The target is a ubiquitin-like domain of the mammalian interferon-induced 17 kDa protein, also known as ISG15. The binding site consists mostly of loops, with part of a helix and one strand residue, and it offers a mixture of polar, charged and hydrophobic side chains.

Target sequence: MDEPLSILVRNNKGRSSTYEVRLTQTVAHLKQQVSGLEGVQDDLFWLTFEGKPLEDQLPLGEYGLKPLSTVFMNLRLRGGLEHHHHHH

The binder is an antibody Fv with this starting sequence: VH: QVQLVQSGAEVKKPGASVKVSCKASGYTVRYLFIHWVRQAPGQGLEWMGRISLYDGLTKYAPRLQDRVTMTRDTSTSTVYMELSSLRSEDTAVYYCARLRSPYSRSIAYWGQGTTVTVSS VL: DVVMTQSPLSLPVTLGQPASISCKSSQSLLYGGGINELNWFQQRPGQSPRRLIYEATKRDSGVPDRFSGSGSGTDFTLKISRVEAEDVGVYYCMQQVGSPPTFGQGTRLEIK

Computed backbone of the complex, before any changes:
Amino acid sequence: MDEPLSILVRNNKGRSSTYEVRLTQTVAHLKQQVSGLEGVQDDLFWLTFEGKPLEDQLPLGEYGLKPLSTVFMNLRLRGGLEHHHHHH
Amino acid sequence: QVQLVQSGAEVKKPGASVKVSCKASGYTVRYLFIHWVRQAPGQGLEWMGRISLYDGLTKYAPRLQDRVTMTRDTSTSTVYMELSSLRSEDTAVYYCARLRSPYSRSIAYWGQGTTVTVSS
Amino acid sequence: DVVMTQSPLSLPVTLGQPASISCKSSQSLLYGGGINELNWFQQRPGQSPRRLIYEATKRDSGVPDRFSGSGSGTDFTLKISRVEAEDVGVYYCMQQVGSPPTFGQGTRLEIK
């Protein structure tokens, strides 16, 4: 039986929020939940667990998450932004 | 090793709908995102959306979201793209494709394409 | 949307000579871990697209080593060291970092 479990996602500011997940759901689904809570579009961050990037198409169960495991939210870097706001 | 085989060509009138199938076969296809991309005659490629074969999660191009629906049948490893309220501008070759996701080492490949002609 | 701009759009080349195609993105394609998520596809006449290069520089399985990709951030290049007759077709760059995935306009490579 696929039972729900609680995990923690630590945002880029170091705050952790609790998410109810099922190990049969995809990483993409979890990213939608995180996007909804954090107000950040799901293509502007990636998730890591134990140093490994989580692939969107894989189910959470592929990564060995346990109750209260901490997943990290990482914001994507912006390049090519030096233009109108750069001085000197 | 993985193959994407699409349904045959369609001729439709404006206002009708079309439903194109894409069957994934070969190696393990359980964890695929299947993307739909179309190409009007003489034009470039336009992404329409994607669906997960595993959990059915969809994401659609904003310009098409009111007219496109994607579904899947896990027992046959088949996805479907339905486009409604067809216009002549929808005449195109429609491809299903496995595109590489960030951090994925999956090989990208495309179905053979399905020609949809919309004419009055 | 992330805009992908290719140049040139038409590229006549003499057999055996090198070819070079530029792709510029409106937003950095540098993703976590220092990886540039830029793909190159080839579409031969009458065929579906085929991936040539992923992660900006890595050749897909079965792609000849005369094809190479380079670049980082927003500026990328596909090179063919010696053009062969089978290389005729349209070449597209594509990104999947931003949503939605987007393609360049295409570069038509022709033998002159």

Residues are numbered sequentially along each chain, not by an antibody numbering scheme. All structures and binding effects described here are computed predictions, not laboratory measurements.

In the starting model, heavy-chain Tyr31 and Phe33 of CDR-H1 cover the target's Asp56 to Pro59 loop. In CDR-H2, Tyr54 and Asp55 meet target Thr24 and Thr26, Leu57 lies against the helix, and Lys59 forms a salt bridge with target Asp42. Light-chain Tyr31, Val97 and Ser99 together reach target Trp46, Arg76 and Asp43. Each variant is built on, and compared with, the best design so far, called the baseline.

The first variant, heavy-chain S52Q + D55Y, is a poorer predicted binder than the start. In the baseline, Ser52 only grazes target Thr26, while Asp55 rests against that threonine and hydrogen-bonds to it. The variant cannot be placed reliably on the target. Two larger side chains may crowd this spot, and the carboxylate is lost, but the effects cannot be separated.

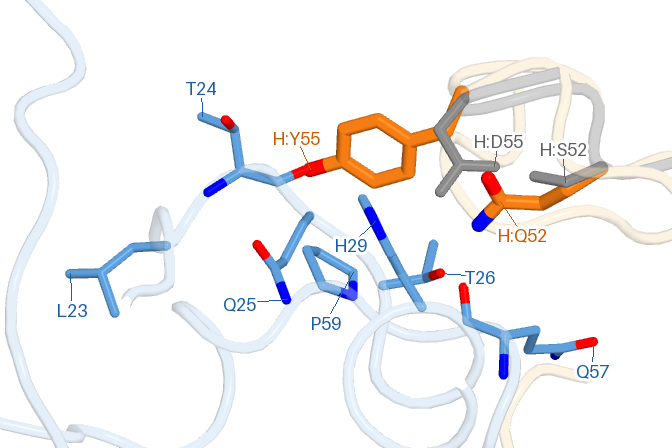
Heavy-chain S52Q + D55Y laid onto the baseline pose near target Thr24, Gln25 and Thr26, with old side chains gray, new ones orange and target residues blue. These views use one predicted model apiece and draw its polar contacts as dashes; the text follows the consensus of the predictions, so the two can differ.

Heavy-chain F33R is predicted to be harmful. Phe33 sets its ring against target Asp56 and Gln57, and with arginine there the model settles on no clear binding mode. A positive charge beside an aspartate looks attractive, but the flat ring probably supplies a fit that a flexible, strongly solvated side chain cannot.

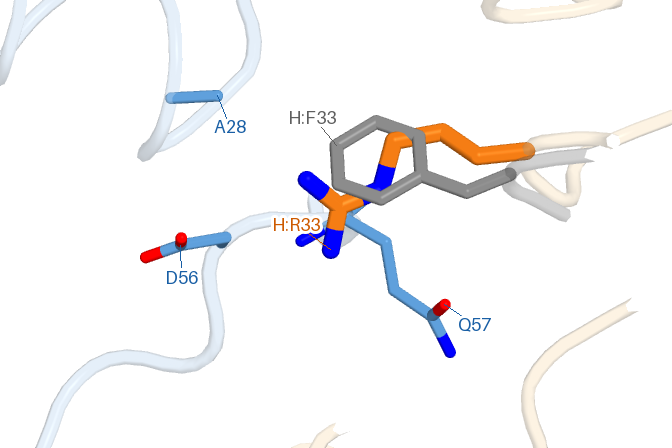
Heavy-chain F33R laid onto the baseline pose, with target Ala28, Asp56 and Gln57.

Heavy-chain L99P is far superior by the score and becomes the baseline. Leu99, in CDR-H3, has no lasting contact with the target, and proline only brushes target Gln57. Elsewhere, heavy-chain Phe33 gains contact with target Ala28 and heavy-chain Asp55 adds a hydrogen bond to the backbone of target Thr26, while light-chain Tyr31 leaves target Trp46. Because proline restricts the backbone, the benefit is plausibly indirect, arising from a loop shape that seats the heavy chain better.

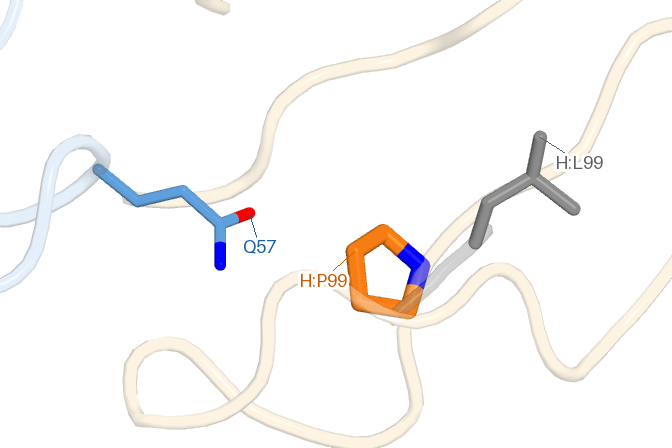
Heavy-chain L99P beside target Gln57.

Heavy-chain L32Q is expected to hurt binding. Both residues at this CDR-H1 position make only marginal contact with target Gln57, and light-chain Tyr31 even regains target Trp46, so the contacts do not explain the loss. Leucine may help support the loop from within.

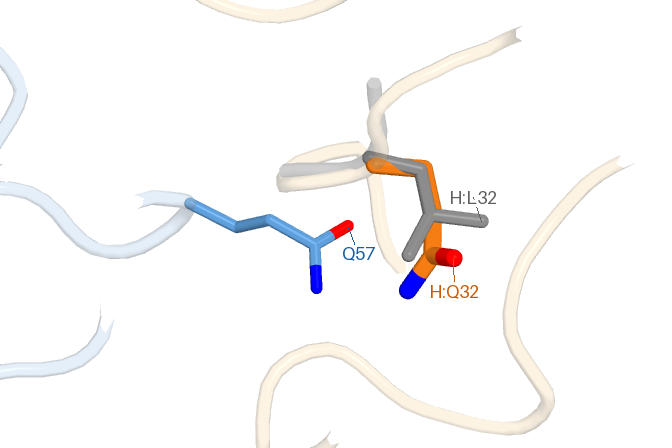
Heavy-chain L32Q beside target Gln57.

Heavy-chain Y54L is predicted to be harmless, but brings no gain and is not kept. Tyr54 lies against target Thr24, Thr26 and Pro59, and leucine preserves the contacts with Thr26 and Pro59. An aliphatic group apparently serves this patch about as well as an aromatic ring.

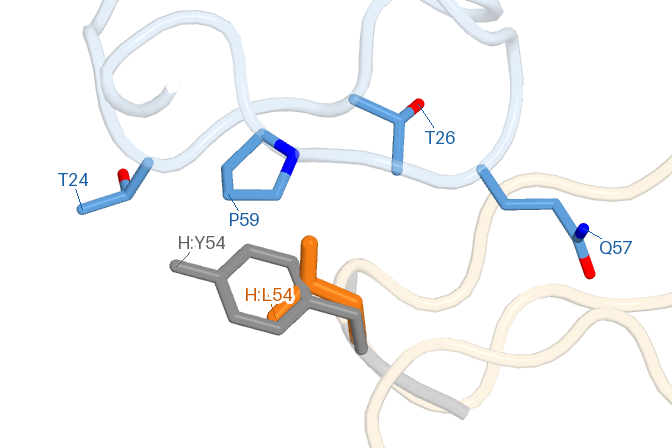
Heavy-chain Y54L with target Thr24, Thr26 and Pro59.

Light-chain S99K is inferior by the score. Ser99, in CDR-L3, touches target Asp43 and hydrogen-bonds to it through the binder's backbone. Lysine keeps both interactions without adding a salt bridge, and light-chain Gln27 gains a hydrogen bond to target Arg78. These contacts leave the decline unexplained, though they show that neighboring opposite charges need not pair.

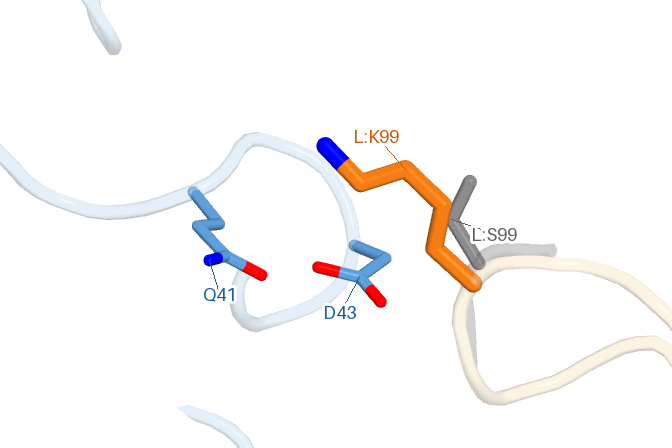
Light-chain S99K with target Gln41 and Asp43.

The variant heavy-chain S101V + light-chain Y31A is a much poorer predicted binder. In the baseline, the backbone of Ser101 hydrogen-bonds to target Gln57, and Tyr31 leans on target Arg76. No dependable complex emerges for the variant. Branched valine could distort CDR-H3, and alanine removes the ring that meets the arginine, so either change or both may be responsible.

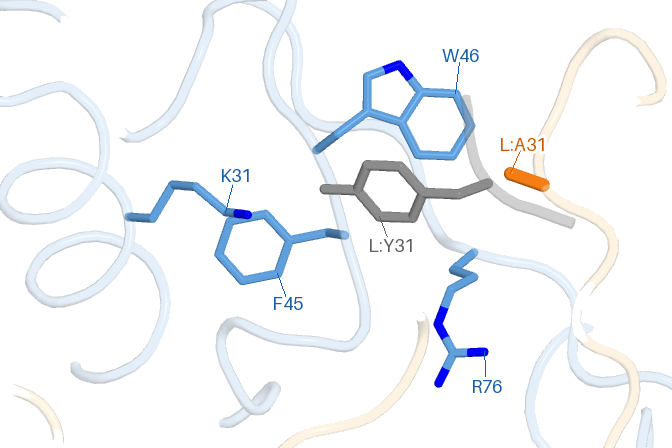
Light-chain Y31A laid onto the baseline pose, with target Trp46 and Arg76.

Heavy-chain Y54A + light-chain V97L is level with the baseline by the score, and neither change is carried forward. Alanine gives up the tyrosine's packing against target Thr24, Thr26 and Pro59, leaving faint contact with Thr26 and Gln57. Leu97 meets target Arg76 as valine does, and heavy-chain Asp55 gains contact with target Gln25. Compensation is possible, but together with Y54L this suggests that the ring at heavy-chain position 54 is dispensable.

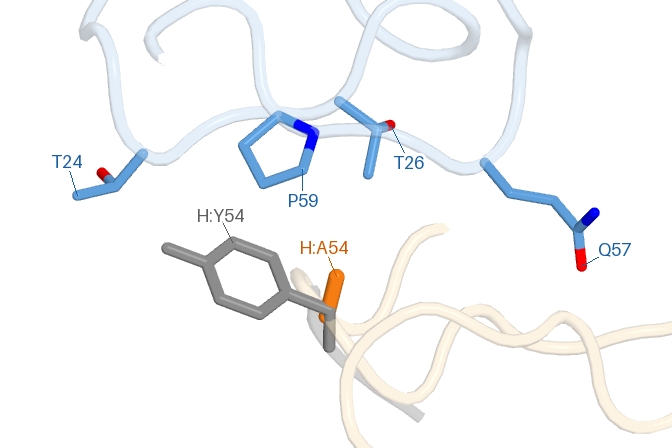
Heavy-chain Y54A with target Thr24, Thr26, Gln57 and Pro59.

Light-chain Y31V + G32W is expected neither to help nor to hurt, so the baseline stands. Valine retains just a trace of the tyrosine's contact with target Arg76. Gly32 skims target Trp46, whereas tryptophan, despite its size, finds no consistent partner. The tolerance for losing Tyr31 hints that heavy-chain S101V is the costlier change in the earlier pair, although no variant isolates it.

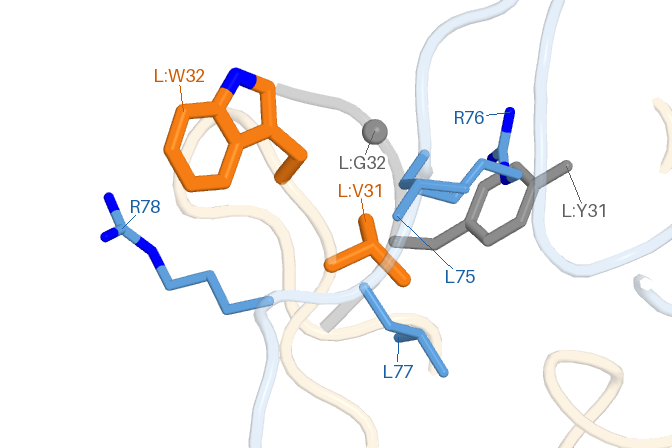
Light-chain Y31V + G32W near target Leu75 to Arg78, with the baseline binder laid onto the variant's pose.

Heavy-chain R105Q is predicted to be very harmful. Arg105, in CDR-H3, makes only glancing contact with target Asp56 and Gln57, yet the glutamine variant has no well-defined position on the target. Such light contact does not account for so large an effect. The positive charge may complement the acidic stretch around target Asp56, or the arginine may help organize its own loop.

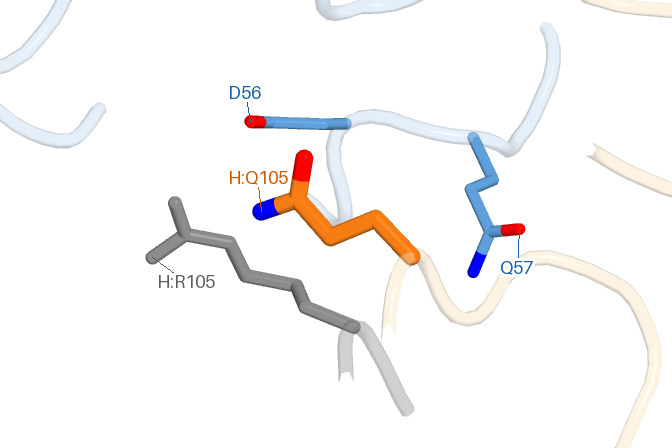
Heavy-chain R105Q laid onto the baseline pose, with target Asp56 and Gln57.

Heavy-chain L57N + Y103N is a better predicted binder, and both changes enter the baseline. Leu57 lies against Ala28, His29 and Gln32 of the target helix. Asparagine keeps the His29 contact and hydrogen-bonds to Gln32, which also gains a bond from the backbone of heavy-chain Thr58. In CDR-H3, Tyr103 rests on target Leu58, while Asn103 merely grazes target Glu55, Gln57 and Leu58. The new hydrogen bonds are a plausible source of the gain, but this pair alone cannot assign the credit.

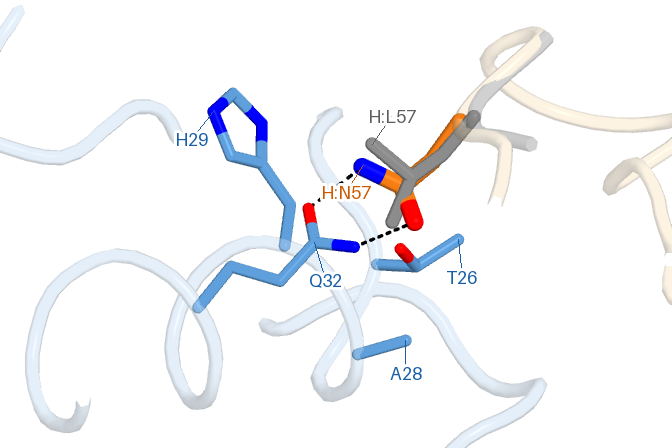
Heavy-chain L57N with target Ala28, His29 and Gln32.

The reversal heavy-chain N57L, with Asn103 left in place, is inferior by the score. Leucine again touches target Ala28, His29 and Gln32, but its side chain cannot hydrogen-bond to the glutamine. This comparison isolates position 57 and shows that asparagine contributes in its own right, probably because polar pairing suits this face of the helix better than broader nonpolar contact.

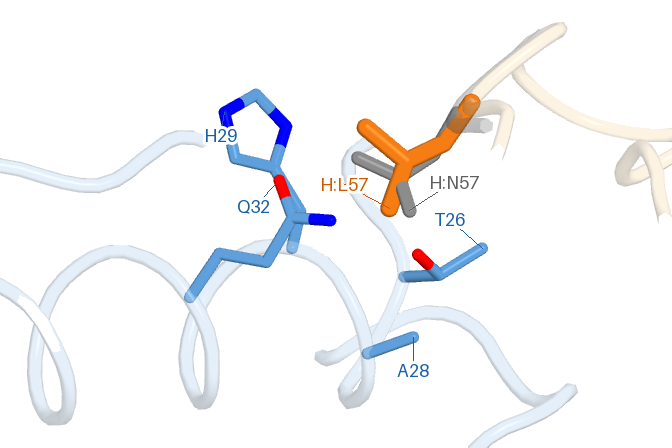
Heavy-chain N57L with target Ala28, His29 and Gln32.

Light-chain L30V is predicted to be harmless, though without benefit, and leucine stays. Leu30, in CDR-L1, scarcely reaches target Arg76, and the shorter valine makes no sustained contact. There seems to be little at this position to lose.

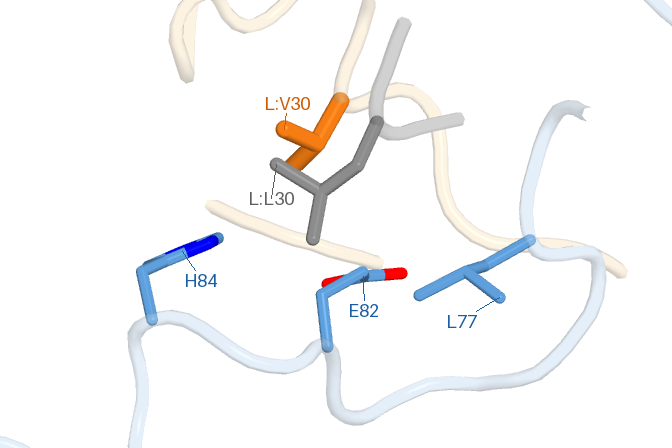
Light-chain L30V with target Leu77, Glu82 and His84.

Heavy-chain D55L is expected to hurt binding severely. Asp55 fits against target Thr26 and hydrogen-bonds to both its side chain and its backbone. With leucine, the model finds no convincing complex. Leucine is similar in shape but has no side-chain acceptor, so the lost hydrogen bonds are the likely cause, a reading that also fits the earlier variant containing D55Y.

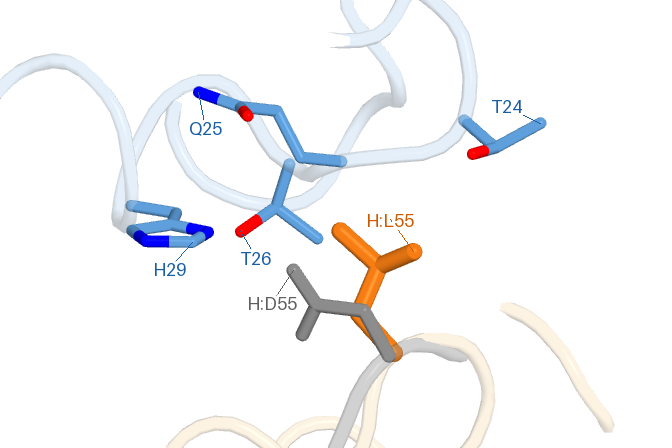
Heavy-chain D55L laid onto the baseline pose, with target Gln25, Thr26 and His29.

Heavy-chain N57I gives a poorer predicted binder. Isoleucine touches target His29 and Gln32 but forfeits the asparagine's hydrogen bond to Gln32. Two differently branched hydrophobic residues thus fall short here, which points to polarity more than shape as the useful property.

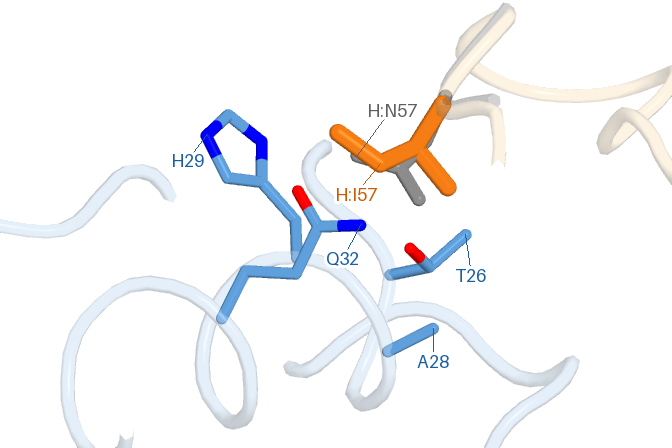
Heavy-chain N57I with target Ala28, His29 and Gln32.

Heavy-chain F33Y + light-chain S99D is far inferior by the score. In the baseline, Phe33 nestles among target Ala28, Asp56 and Gln57, with a backbone hydrogen bond to Gln57, while the backbone of Ser99 bonds to target Asp43. The variant's placement is too uncertain to reveal new contacts. The added hydroxyl may not fit, and the new aspartate may repel Asp43, but neither change is tested alone.

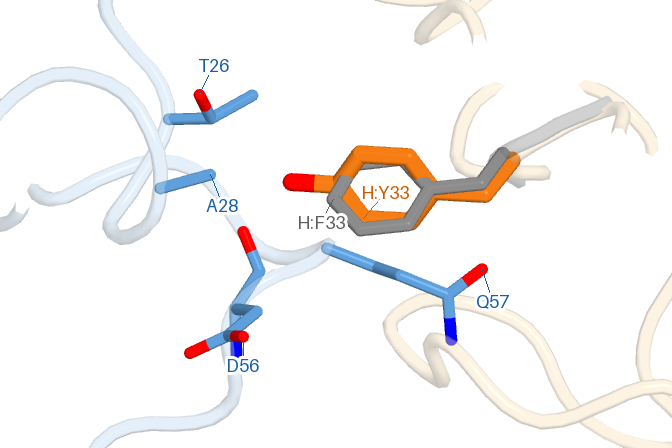
Heavy-chain F33Y laid onto the baseline pose, with target Ala28, Asp56 and Gln57.

Light-chain G32R is predicted to be helpful and is kept. Where glycine hardly reaches target Trp46, arginine lies along Trp46 and Pro53 and forms a salt bridge with target Glu55. Heavy-chain Arg105 also gains a salt bridge, with target Asp56. Arginine appears to suit this spot because its long stem can cover the rings while its charged tip reaches the carboxylate. Bulk alone seems insufficient, since tryptophan here, tried alongside Y31V, brings no gain.

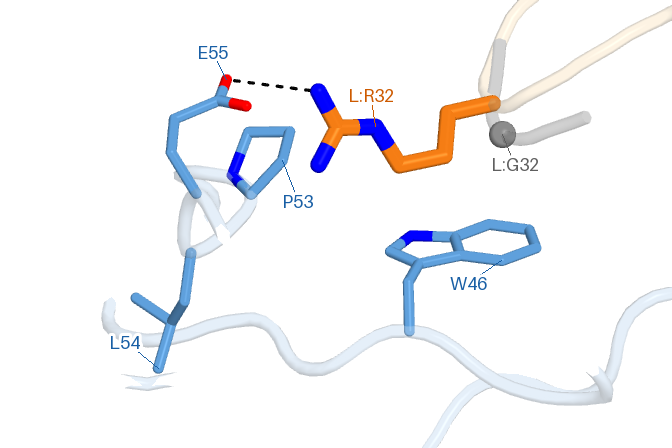
Light-chain G32R with target Trp46, Pro53 and Glu55.

The best design overall therefore carries heavy-chain L57N + L99P + Y103N and light-chain G32R. It is a far better predicted binder than the start, and its interface is modelled with confidence.

Final sequence: VH: QVQLVQSGAEVKKPGASVKVSCKASGYTVRYLFIHWVRQAPGQGLEWMGRISLYDGNTKYAPRLQDRVTMTRDTSTSTVYMELSSLRSEDTAVYYCARPRSPNSRSIAYWGQGTTVTVSS VL: DVVMTQSPLSLPVTLGQPASISCKSSQSLLYRGGINELNWFQQRPGQSPRRLIYEATKRDSGVPDRFSGSGSGTDFTLKISRVEAEDVGVYYCMQQVGSPPTFGQGTRLEIK

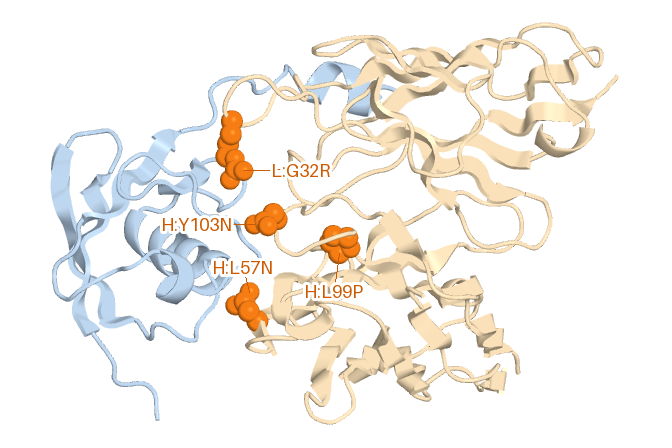
The whole final complex, with the target pale blue, the binder pale orange and side chains that differ from the start shown as orange spheres.

Against this target, the predictions favor a binder centered on the loop around target Gln57. That residue receives backbone hydrogen bonds from heavy-chain Phe33, Ser101, Pro102 and Ser104, so loop shape probably matters greatly, in keeping with the strong preference for proline over leucine at heavy-chain position 99. Phenylalanine is the favored residue among those tried at heavy-chain position 33. The adjacent target acids, Glu55 and Asp56, are best met by arginines at light-chain position 32 and heavy-chain position 105.

Along CDR-H2, the predictions favor short polar side chains: heavy-chain Asp55 for target Thr26 and heavy-chain Asn57 for target Gln32. Heavy-chain Lys59 pairs with target Asp42 and heavy-chain Tyr31 covers target Pro59, though neither is varied. Light-chain Ser99 holds target Asp43, while light-chain Gln27, Ser28 and Val97 engage the target's tail around Arg76 and Arg78. Heavy-chain position 54 and light-chain position 30 tolerate the substitutions tried, as does light-chain position 97 within a pair.

The changes to avoid, by these predictions, are hydrophobic residues at heavy-chain positions 55 and 57, glutamine in place of heavy-chain Leu32 or Arg105, arginine at heavy-chain position 33, and lysine at light-chain position 99. A nearby target acid is not reason enough to add a positive charge: the favored arginine replaces a glycine that makes almost no contact, and it both packs against the target and reaches its charged partner.